# Designing a minibinder against a HicA family toxin

How does a helix grip a patch of β-strands and loops made largely of polar side chains and glycines? Polar groups give up favorable contacts with water when buried, and glycine has no side chain to hold. This is the problem posed by a type II toxin-antitoxin system HicA family toxin from a Nitrospirota bacterium.

Target sequence: MAKLRDLLAFLRAKGWSEYRHENGSHRVWGHPDGRQITIAIHPGKEIDRPTLAKILKQAGYSLKEFWNR

Starting 84-residue minibinder: SKRRRRFRALAKFLIEIFKSGKGRKSFARAIINRMKSPRELDEFVNIFEEEIEKAIRKGKISKRQARRLIRIVKRIVRRAKRRM

The two are predicted to dock like this:
Amino acid sequence: MAKLRDLLAFLRAKGWSEYRHENGSHRVWGHPDGRQITIAIHPGKEIDRPTLAKILKQAGYSLKEFWNR
Amino acid sequence: SKRRRRFRALAKFLIEIFKSGKGRKSFARAIINRMKSPRELDEFVNIFEEEIEKAIRKGKISKRQARRLIRIVKRIVRRAKRRM
Repeated sequence: MAKLRDLLAFLRAKGWSEYRHENGSHRVWGHPDGRQITIAIHPGKEIDRPTLAKILKQAGYSLKEFWNR
Repeated sequence: SKRRRRFRALAKFLIEIFKSGKGRKSFARAIINRMKSPRELDEFVNIFEEEIEKAIRKGKISKRQARRLIRIVKRIVRRAKRRM
């Protein structure tokens, strides 16, 4: 399990920024190199490991990189 | 070219975070960290203006927003050139 705040801080440290909200809890994030990802945000909930791994993989990172931050 | 593609991606990134009203503090760093020379800065400004025109046509930003963003980027580029 991981806190949303920690995931977002990790992404910001890697150069990602939030662009906009989309349907419901979906947030679009972008990188200066042109990549984009969409993150489903559920207020008040920690992120389970499968969801965390999926988001990190989309951004090009591993769980190991995240935990070694 | 690879550099032009990178500069287009950076331009689109800056337009998007400008629209959100967030992240203006990082504009200078994003530009300066990715440019190696005054020539690259000039090339970026040209590409940035092209992307701005596309964004206006697509309705993503207004002409007023575009003028403001161009002014910000050109100020950053001028300052960066003085330090090279």

None of these binders has been made or tested, and all structures and binding effects are computed. Each round mutates the best design so far, called the reference. Target residues are always identified as such, and all others belong to the binder.

## Round 1: Methionine in place of Phe13

Does the Met13 variant lose or gain predicted affinity relative to the starting design?

Result: Neither, so Phe13 stays. Its ring, on helix 1, covers target Ser17, Tyr19, Gly30, His31 and Pro32. Methionine meets target Tyr19, Gly30 and Gly34 in a shifted pose. Phe27 reaches target Ser17, but Leu10 loses its backbone hydrogen bond to target Pro32, so gains and losses may cancel.

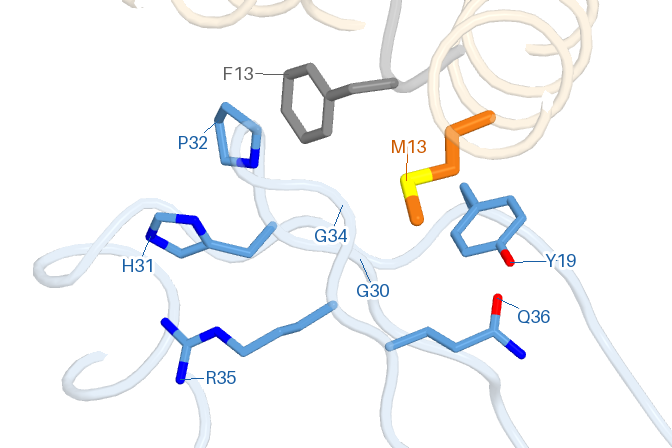
Methionine (orange) in place of Phe13 (gray), with target Tyr19, Gly30 and Gly34 (blue). These views use one predicted model apiece and draw its polar contacts as dashes; the discussion ignores those that don't recur across predictions.

## Round 2: Valine in place of Phe13, lysine in place of Glu16 and Arg34

Does this variant show enhanced predicted affinity over the reference?

Result: No, greatly diminished, with no reliable pose. The original side chains touch target Tyr19, Pro32 or both. Valine may be too short to replace the ring, but no mutation is isolated.

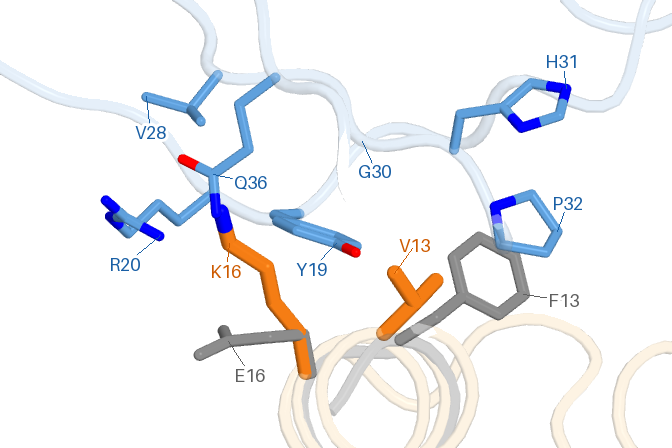
Valine in place of Phe13 and lysine in place of Glu16, overlaid on the earlier pose near target Tyr19.

## Round 3: Asparagine in place of Glu16

How does the Asn16 variant stack up against the reference on predicted binding?

Result: Ahead, and it becomes the reference. Both side chains rest against target Tyr19, so the contacts do not explain the gain. A neutral amide may cost less to partly bury than a carboxylate.

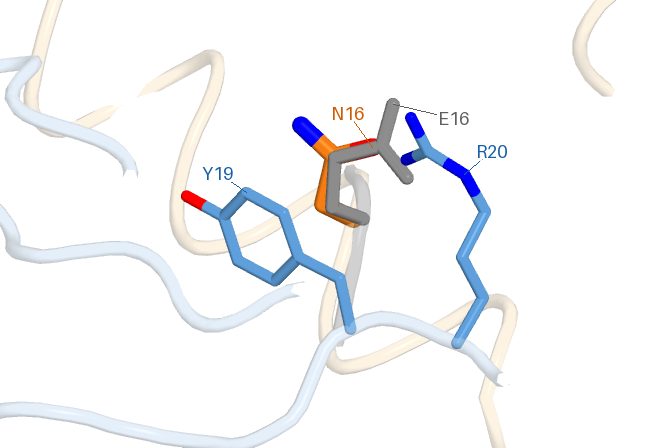
Asparagine in place of Glu16, beside target Tyr19 and Arg20.

## Round 4: Isoleucine in place of Leu10, methionine in place of Phe13, serine in place of Asn46

Is this variant expected to lose or gain affinity?

Result: It loses heavily. The binder shifts, position 10 loses its backbone hydrogen bond to target Pro32, and Phe27 takes over some of Phe13's contacts. Position 46, on helix 3, has no lasting contact either way. The interface mutations are the likelier causes.

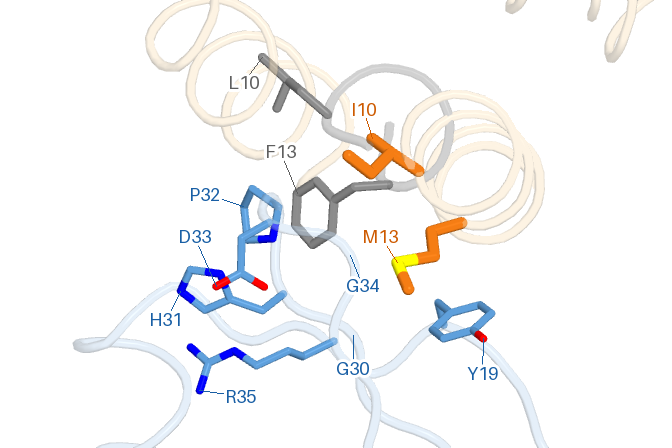
Methionine in place of Phe13 and isoleucine in place of Leu10, near target Tyr19 and Pro32.

## Round 5: Methionine in place of Phe13, arginine in place of Lys22, isoleucine in place of Leu69

Does this combination enhance predicted affinity?

Result: No, it diminishes it. The pose shifts and Leu10's backbone hydrogen bond disappears. Arg22, in a loop, approaches target Arg12, where like charges may repel. Position 69 stays off the interface.

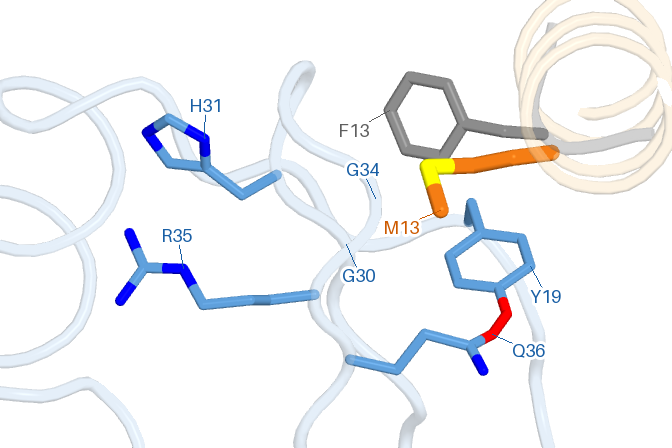
Methionine in place of Phe13 near target Tyr19 and Gln36, with the old binder overlaid on the new pose.

## Round 6: Arginine in place of Lys22

How does Arg22 alone compare with the reference on modelled binding?

Result: Roughly level, so Lys22 stays. Lysine only grazes target Glu18, whereas arginine forms a salt bridge with it and a hydrogen bond to the backbone of target Tyr19. The cost of shedding water and ordering a flexible side chain may offset those bonds.

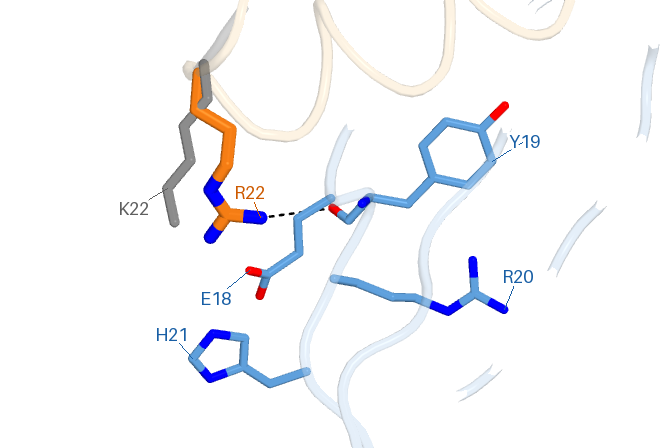
Arginine in place of Lys22, beside target Glu18 and Tyr19.

## Round 7: Leucine in place of Arg34

Does the Leu34 variant lose or gain predicted affinity?

Result: It loses a great deal, and its placement becomes uncertain. Arg34, on helix 2, lies against target Pro32. Leucine might seem a natural partner for proline's nonpolar ring, but arginine's reach or charged tip apparently matters.

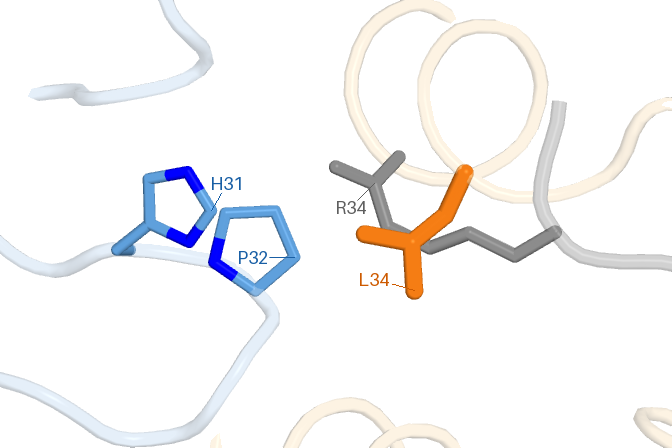
Leucine in place of Arg34, with target His31 and Pro32.

## Round 8: Methionine in place of Phe13 and Ile17, aspartate in place of Ser26

Is computed affinity enhanced in this variant?

Result: No, sharply diminished, with no dependable pose. Phe13 and Ile17 both touch target Tyr19, while Ser26 has no lasting contact. Two flexible methionines may support that ring poorly, though the aspartate could also contribute.

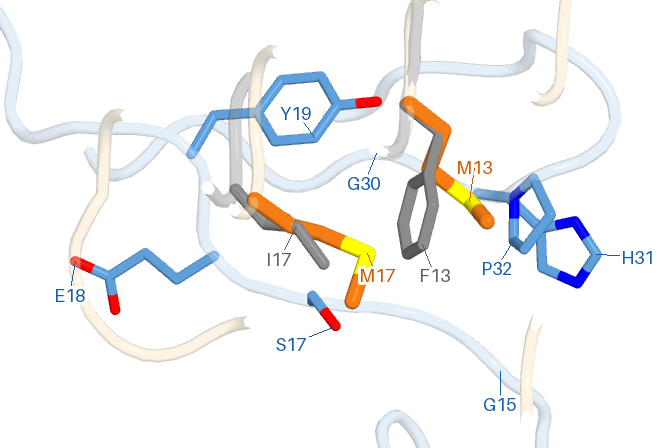
Methionine in place of Phe13 and Ile17, overlaid on the earlier pose near target Ser17 and Tyr19.

## Round 9: Methionine in place of Phe13

With Asn16 now present, how does Met13 stack up on predicted binding?

Result: Behind the reference. Methionine trades target Ser17, His31 and Pro32 for target Gly34 and Gln36. Phe27 and Ala30 gain contacts as the binder shifts, but Ala9 leaves target Asp33 and Leu10 loses its hydrogen bond. The same mutation is neutral in round 1, so its effect seems to depend on its neighbors.

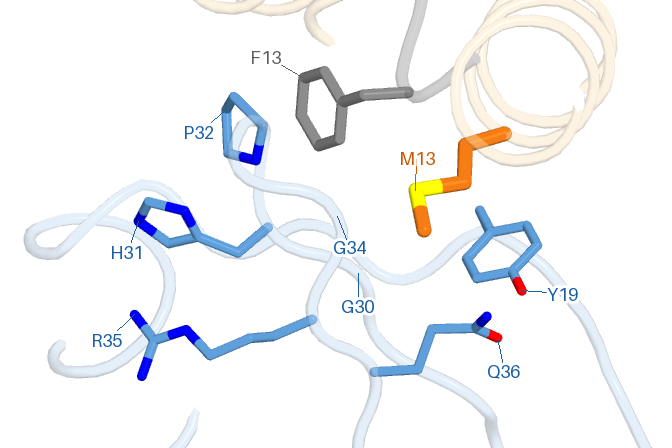
Methionine in place of Phe13, with target Tyr19, Gly34 and Gln36.

## Round 10: Valine in place of Ala9, tyrosine in place of Phe13, arginine in place of Ser20

Is predicted affinity lost or gained here?

Result: Lost, by a wide margin, and no clear pose emerges. In the reference, Ala9 touches target Asp33, Phe13 lies over target Gly30, and Ser20 skims target Glu18 and Tyr19. All three replacements are larger, so crowding is possible.

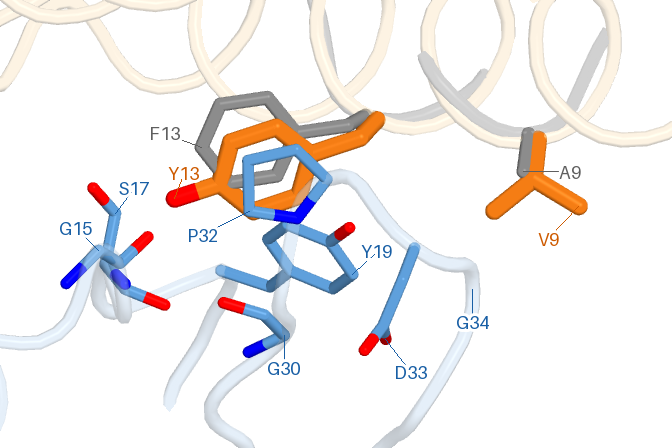
Tyrosine in place of Phe13 and valine in place of Ala9, overlaid on the earlier pose near target Gly30 and Asp33.

## Round 11: Methionine in place of Phe13, leucine in place of Ile17, threonine in place of Ile72

Does this variant show enhanced modelled affinity?

Result: Yes, and all three mutations enter the reference. Met13 meets target Tyr19, Gly30 and Gly34. In the shifted pose, Leu10 loses its hydrogen bond but reaches target Gly34, Ala9 leaves target Asp33, and Phe27 gains target Ser17 and Gly30.

Since Met13 alone falls behind in round 9, one or both companions appear to make the difference. Leucine touches target Tyr19 as isoleucine does, and its different branching may fit better beside methionine. Position 72, on helix 4, has no lasting contact but could act indirectly.

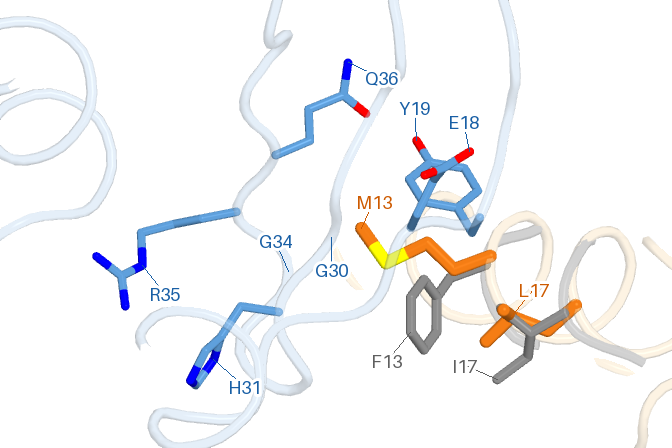
Methionine in place of Phe13 and leucine in place of Ile17 near target Tyr19, with the old binder overlaid on the new pose.

## Round 12: Arginine in place of Ala9

Where does the Arg9 variant stand on predicted binding?

Result: Ahead, and it becomes the reference. Alanine has no stable contact in this pose. Arginine lies against target Gln36 and hydrogen-bonds to the backbone of target Gly34. Its length probably helps, carrying a hydrogen-bond donor to the carbonyl oxygen that even glycine offers.

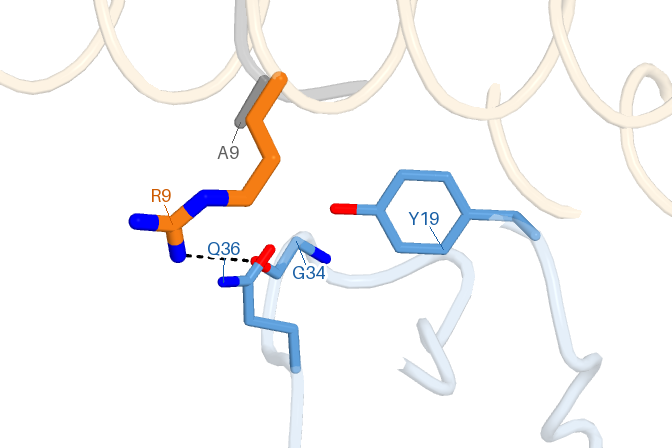
Arginine in place of Ala9, with target Gly34 and Gln36.

## Round 13: Isoleucine in place of Leu10

Does the Ile10 variant lose or gain computed affinity?

Result: It loses substantially. Leucine touches target Pro32 and Gly34, while isoleucine keeps only the glycine, and Arg9 slips off target Gln36. These side chains are isomers, so shape seems to matter beyond hydrophobicity.

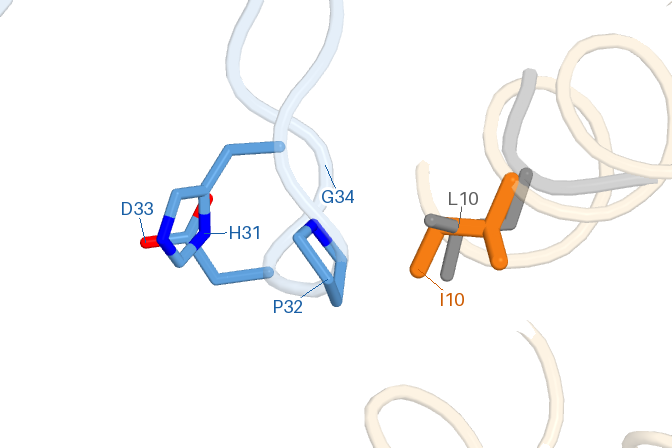
Isoleucine in place of Leu10, with target Pro32 and Gly34.

## Round 14: Histidine in place of Arg9, valine in place of Met13, tyrosine in place of Asn16

Do these mutations enhance predicted affinity?

Result: No, it falls steeply, leaving no trustworthy pose. In the reference, Arg9 and Asn16 hydrogen-bond to the backbones of target Gly34 and Tyr19 respectively, with Met13 packed between them. Replacing all three probably undoes much of helix 1's grip.

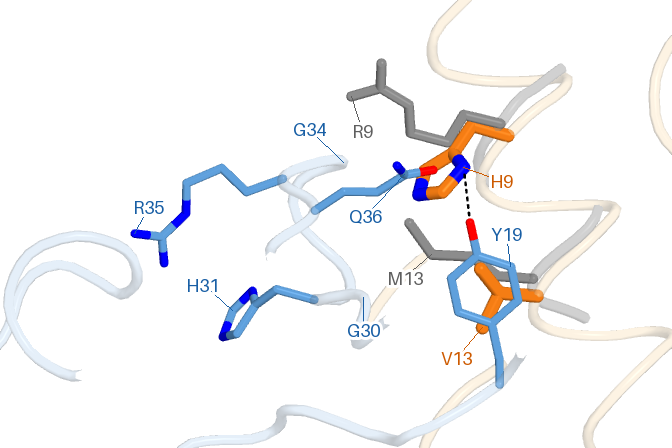
Histidine in place of Arg9 and valine in place of Met13, with target Tyr19 and Gly34.

## Round 15: Alanine in place of Val77

How does the Ala77 variant compare on expected binding?

Result: Roughly level, so Val77 stays. Neither side chain engages the target steadily from helix 4, which likely explains the tolerance.

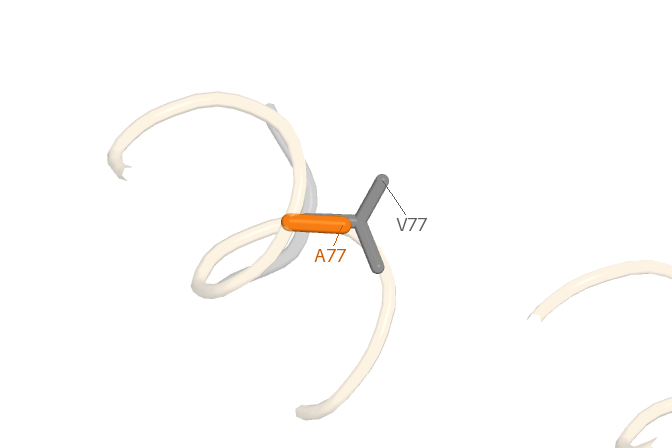
Alanine in place of Val77, with no target residue near enough to show.

## Round 16: Asparagine in place of Leu10

Is the Asn10 variant predicted to lose or gain affinity?

Result: It loses heavily. Where leucine sits against target Pro32 and Gly34, asparagine only brushes the loop, and Arg9 again loses target Gln36. Together with round 13, this suggests a need for both leucine's shape and its nonpolar surface.

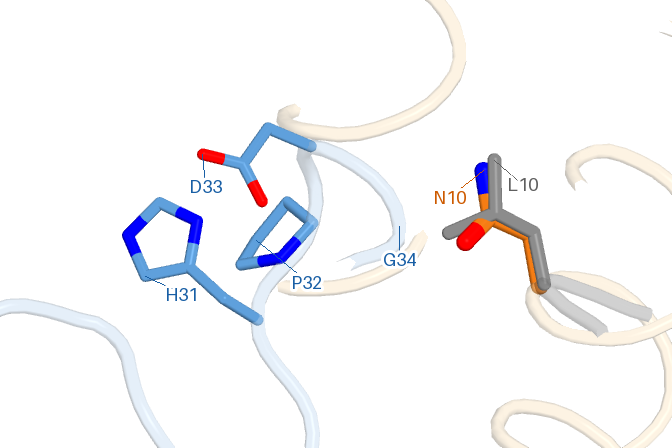
Asparagine in place of Leu10, with target His31, Pro32 and Gly34.

## Round 17: Tyrosine in place of Arg9 and Phe27, isoleucine in place of Met13

Does this variant show enhanced predicted affinity?

Result: No, greatly diminished, and it cannot be placed reliably. Phe27 covers target Ser17, Gly30, His31 and Pro32, where an added hydroxyl might fit poorly. Losing Arg9 or Met13 could equally be responsible.

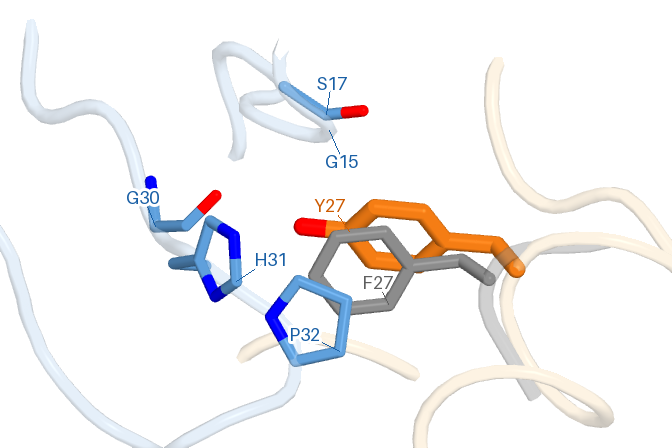
Tyrosine in place of Phe27, overlaid on the earlier pose near target Ser17 and Pro32.

## Round 18: Aspartate in place of Asn16, leucine in place of Arg34 and Ile70

How does this variant stack up on modelled binding?

Result: Far behind. Asp16 gains a salt bridge with target Arg20 but, lacking asparagine's amide donor, loses the hydrogen bond to target Tyr19. Arg9 also leaves target Gln36. Leu34 still touches target Pro32 and Asp33, though round 7 makes it a suspect too. Position 70 remains off the interface.

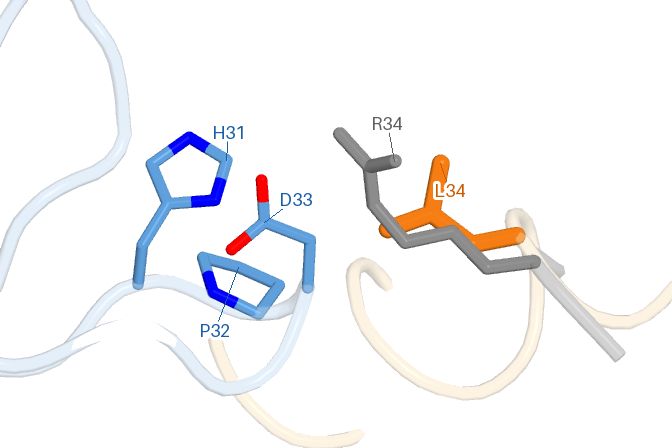
Leucine in place of Arg34, with target Pro32 and Asp33.

## Round 19: Glutamine in place of Arg34

Does the Gln34 variant lose or gain predicted affinity?

Result: It loses affinity. Glutamine keeps contact with target Asp33 but exchanges packing against target Pro32 for a hydrogen bond to its backbone. Arginine's length, or its positive charge near the aspartate, may be worth more.

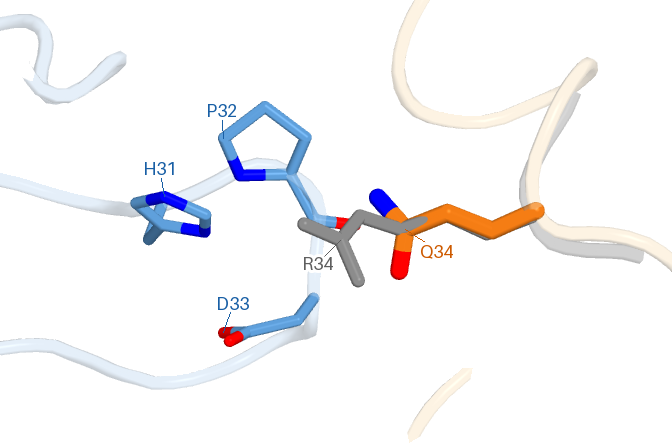
Glutamine in place of Arg34, with target Pro32 and Asp33.

## The final design

The best design comes from round 12 and is predicted to bind far better than the start, with a confidently modelled interface. It carries the mutations to Arg9, Met13, Asn16, Leu17 and Thr72.

Final sequence: SKRRRRFRRLAKMLINLFKSGKGRKSFARAIINRMKSPRELDEFVNIFEEEIEKAIRKGKISKRQARRLIRTVKRIVRRAKRRM

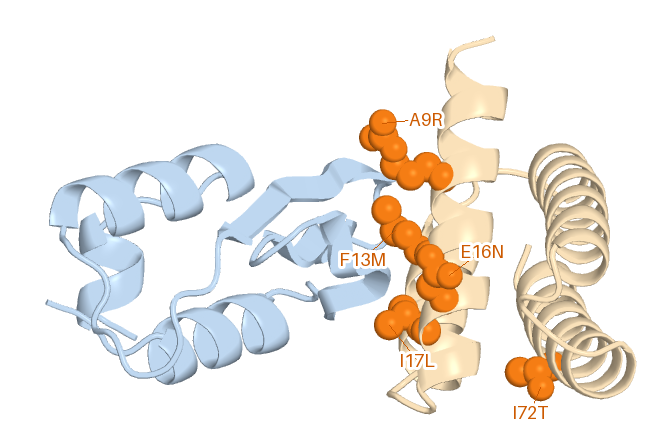
The final complex, with the target pale blue, the binder pale orange and the mutated side chains as orange spheres.

## What this target wants from a binder

The predictions favor closely fitted nonpolar side chains over target Tyr19, Gly30, Pro32 and Gly34. Helix 1 supplies Leu10, Met13 and Leu17, with methionine's advantage appearing only alongside Leu17 and Thr72. Helix 2 covers target Pro32 with Phe27, Ala30 and Ile31.

Around this patch, they favor a long hydrogen-bond donor at position 9 and a neutral amide at 16, both reaching the target's backbone, and arginine at 34 beside target Pro32 and Asp33.

They argue against isoleucine or asparagine at 10 and leucine or glutamine at 34. Valine, isoleucine and tyrosine at 13 also fare poorly, though each appears only with other mutations. New salt bridges to target Glu18 or Arg20 come with no predicted gain in these variants, so the packing and backbone hydrogen bonds deserve priority.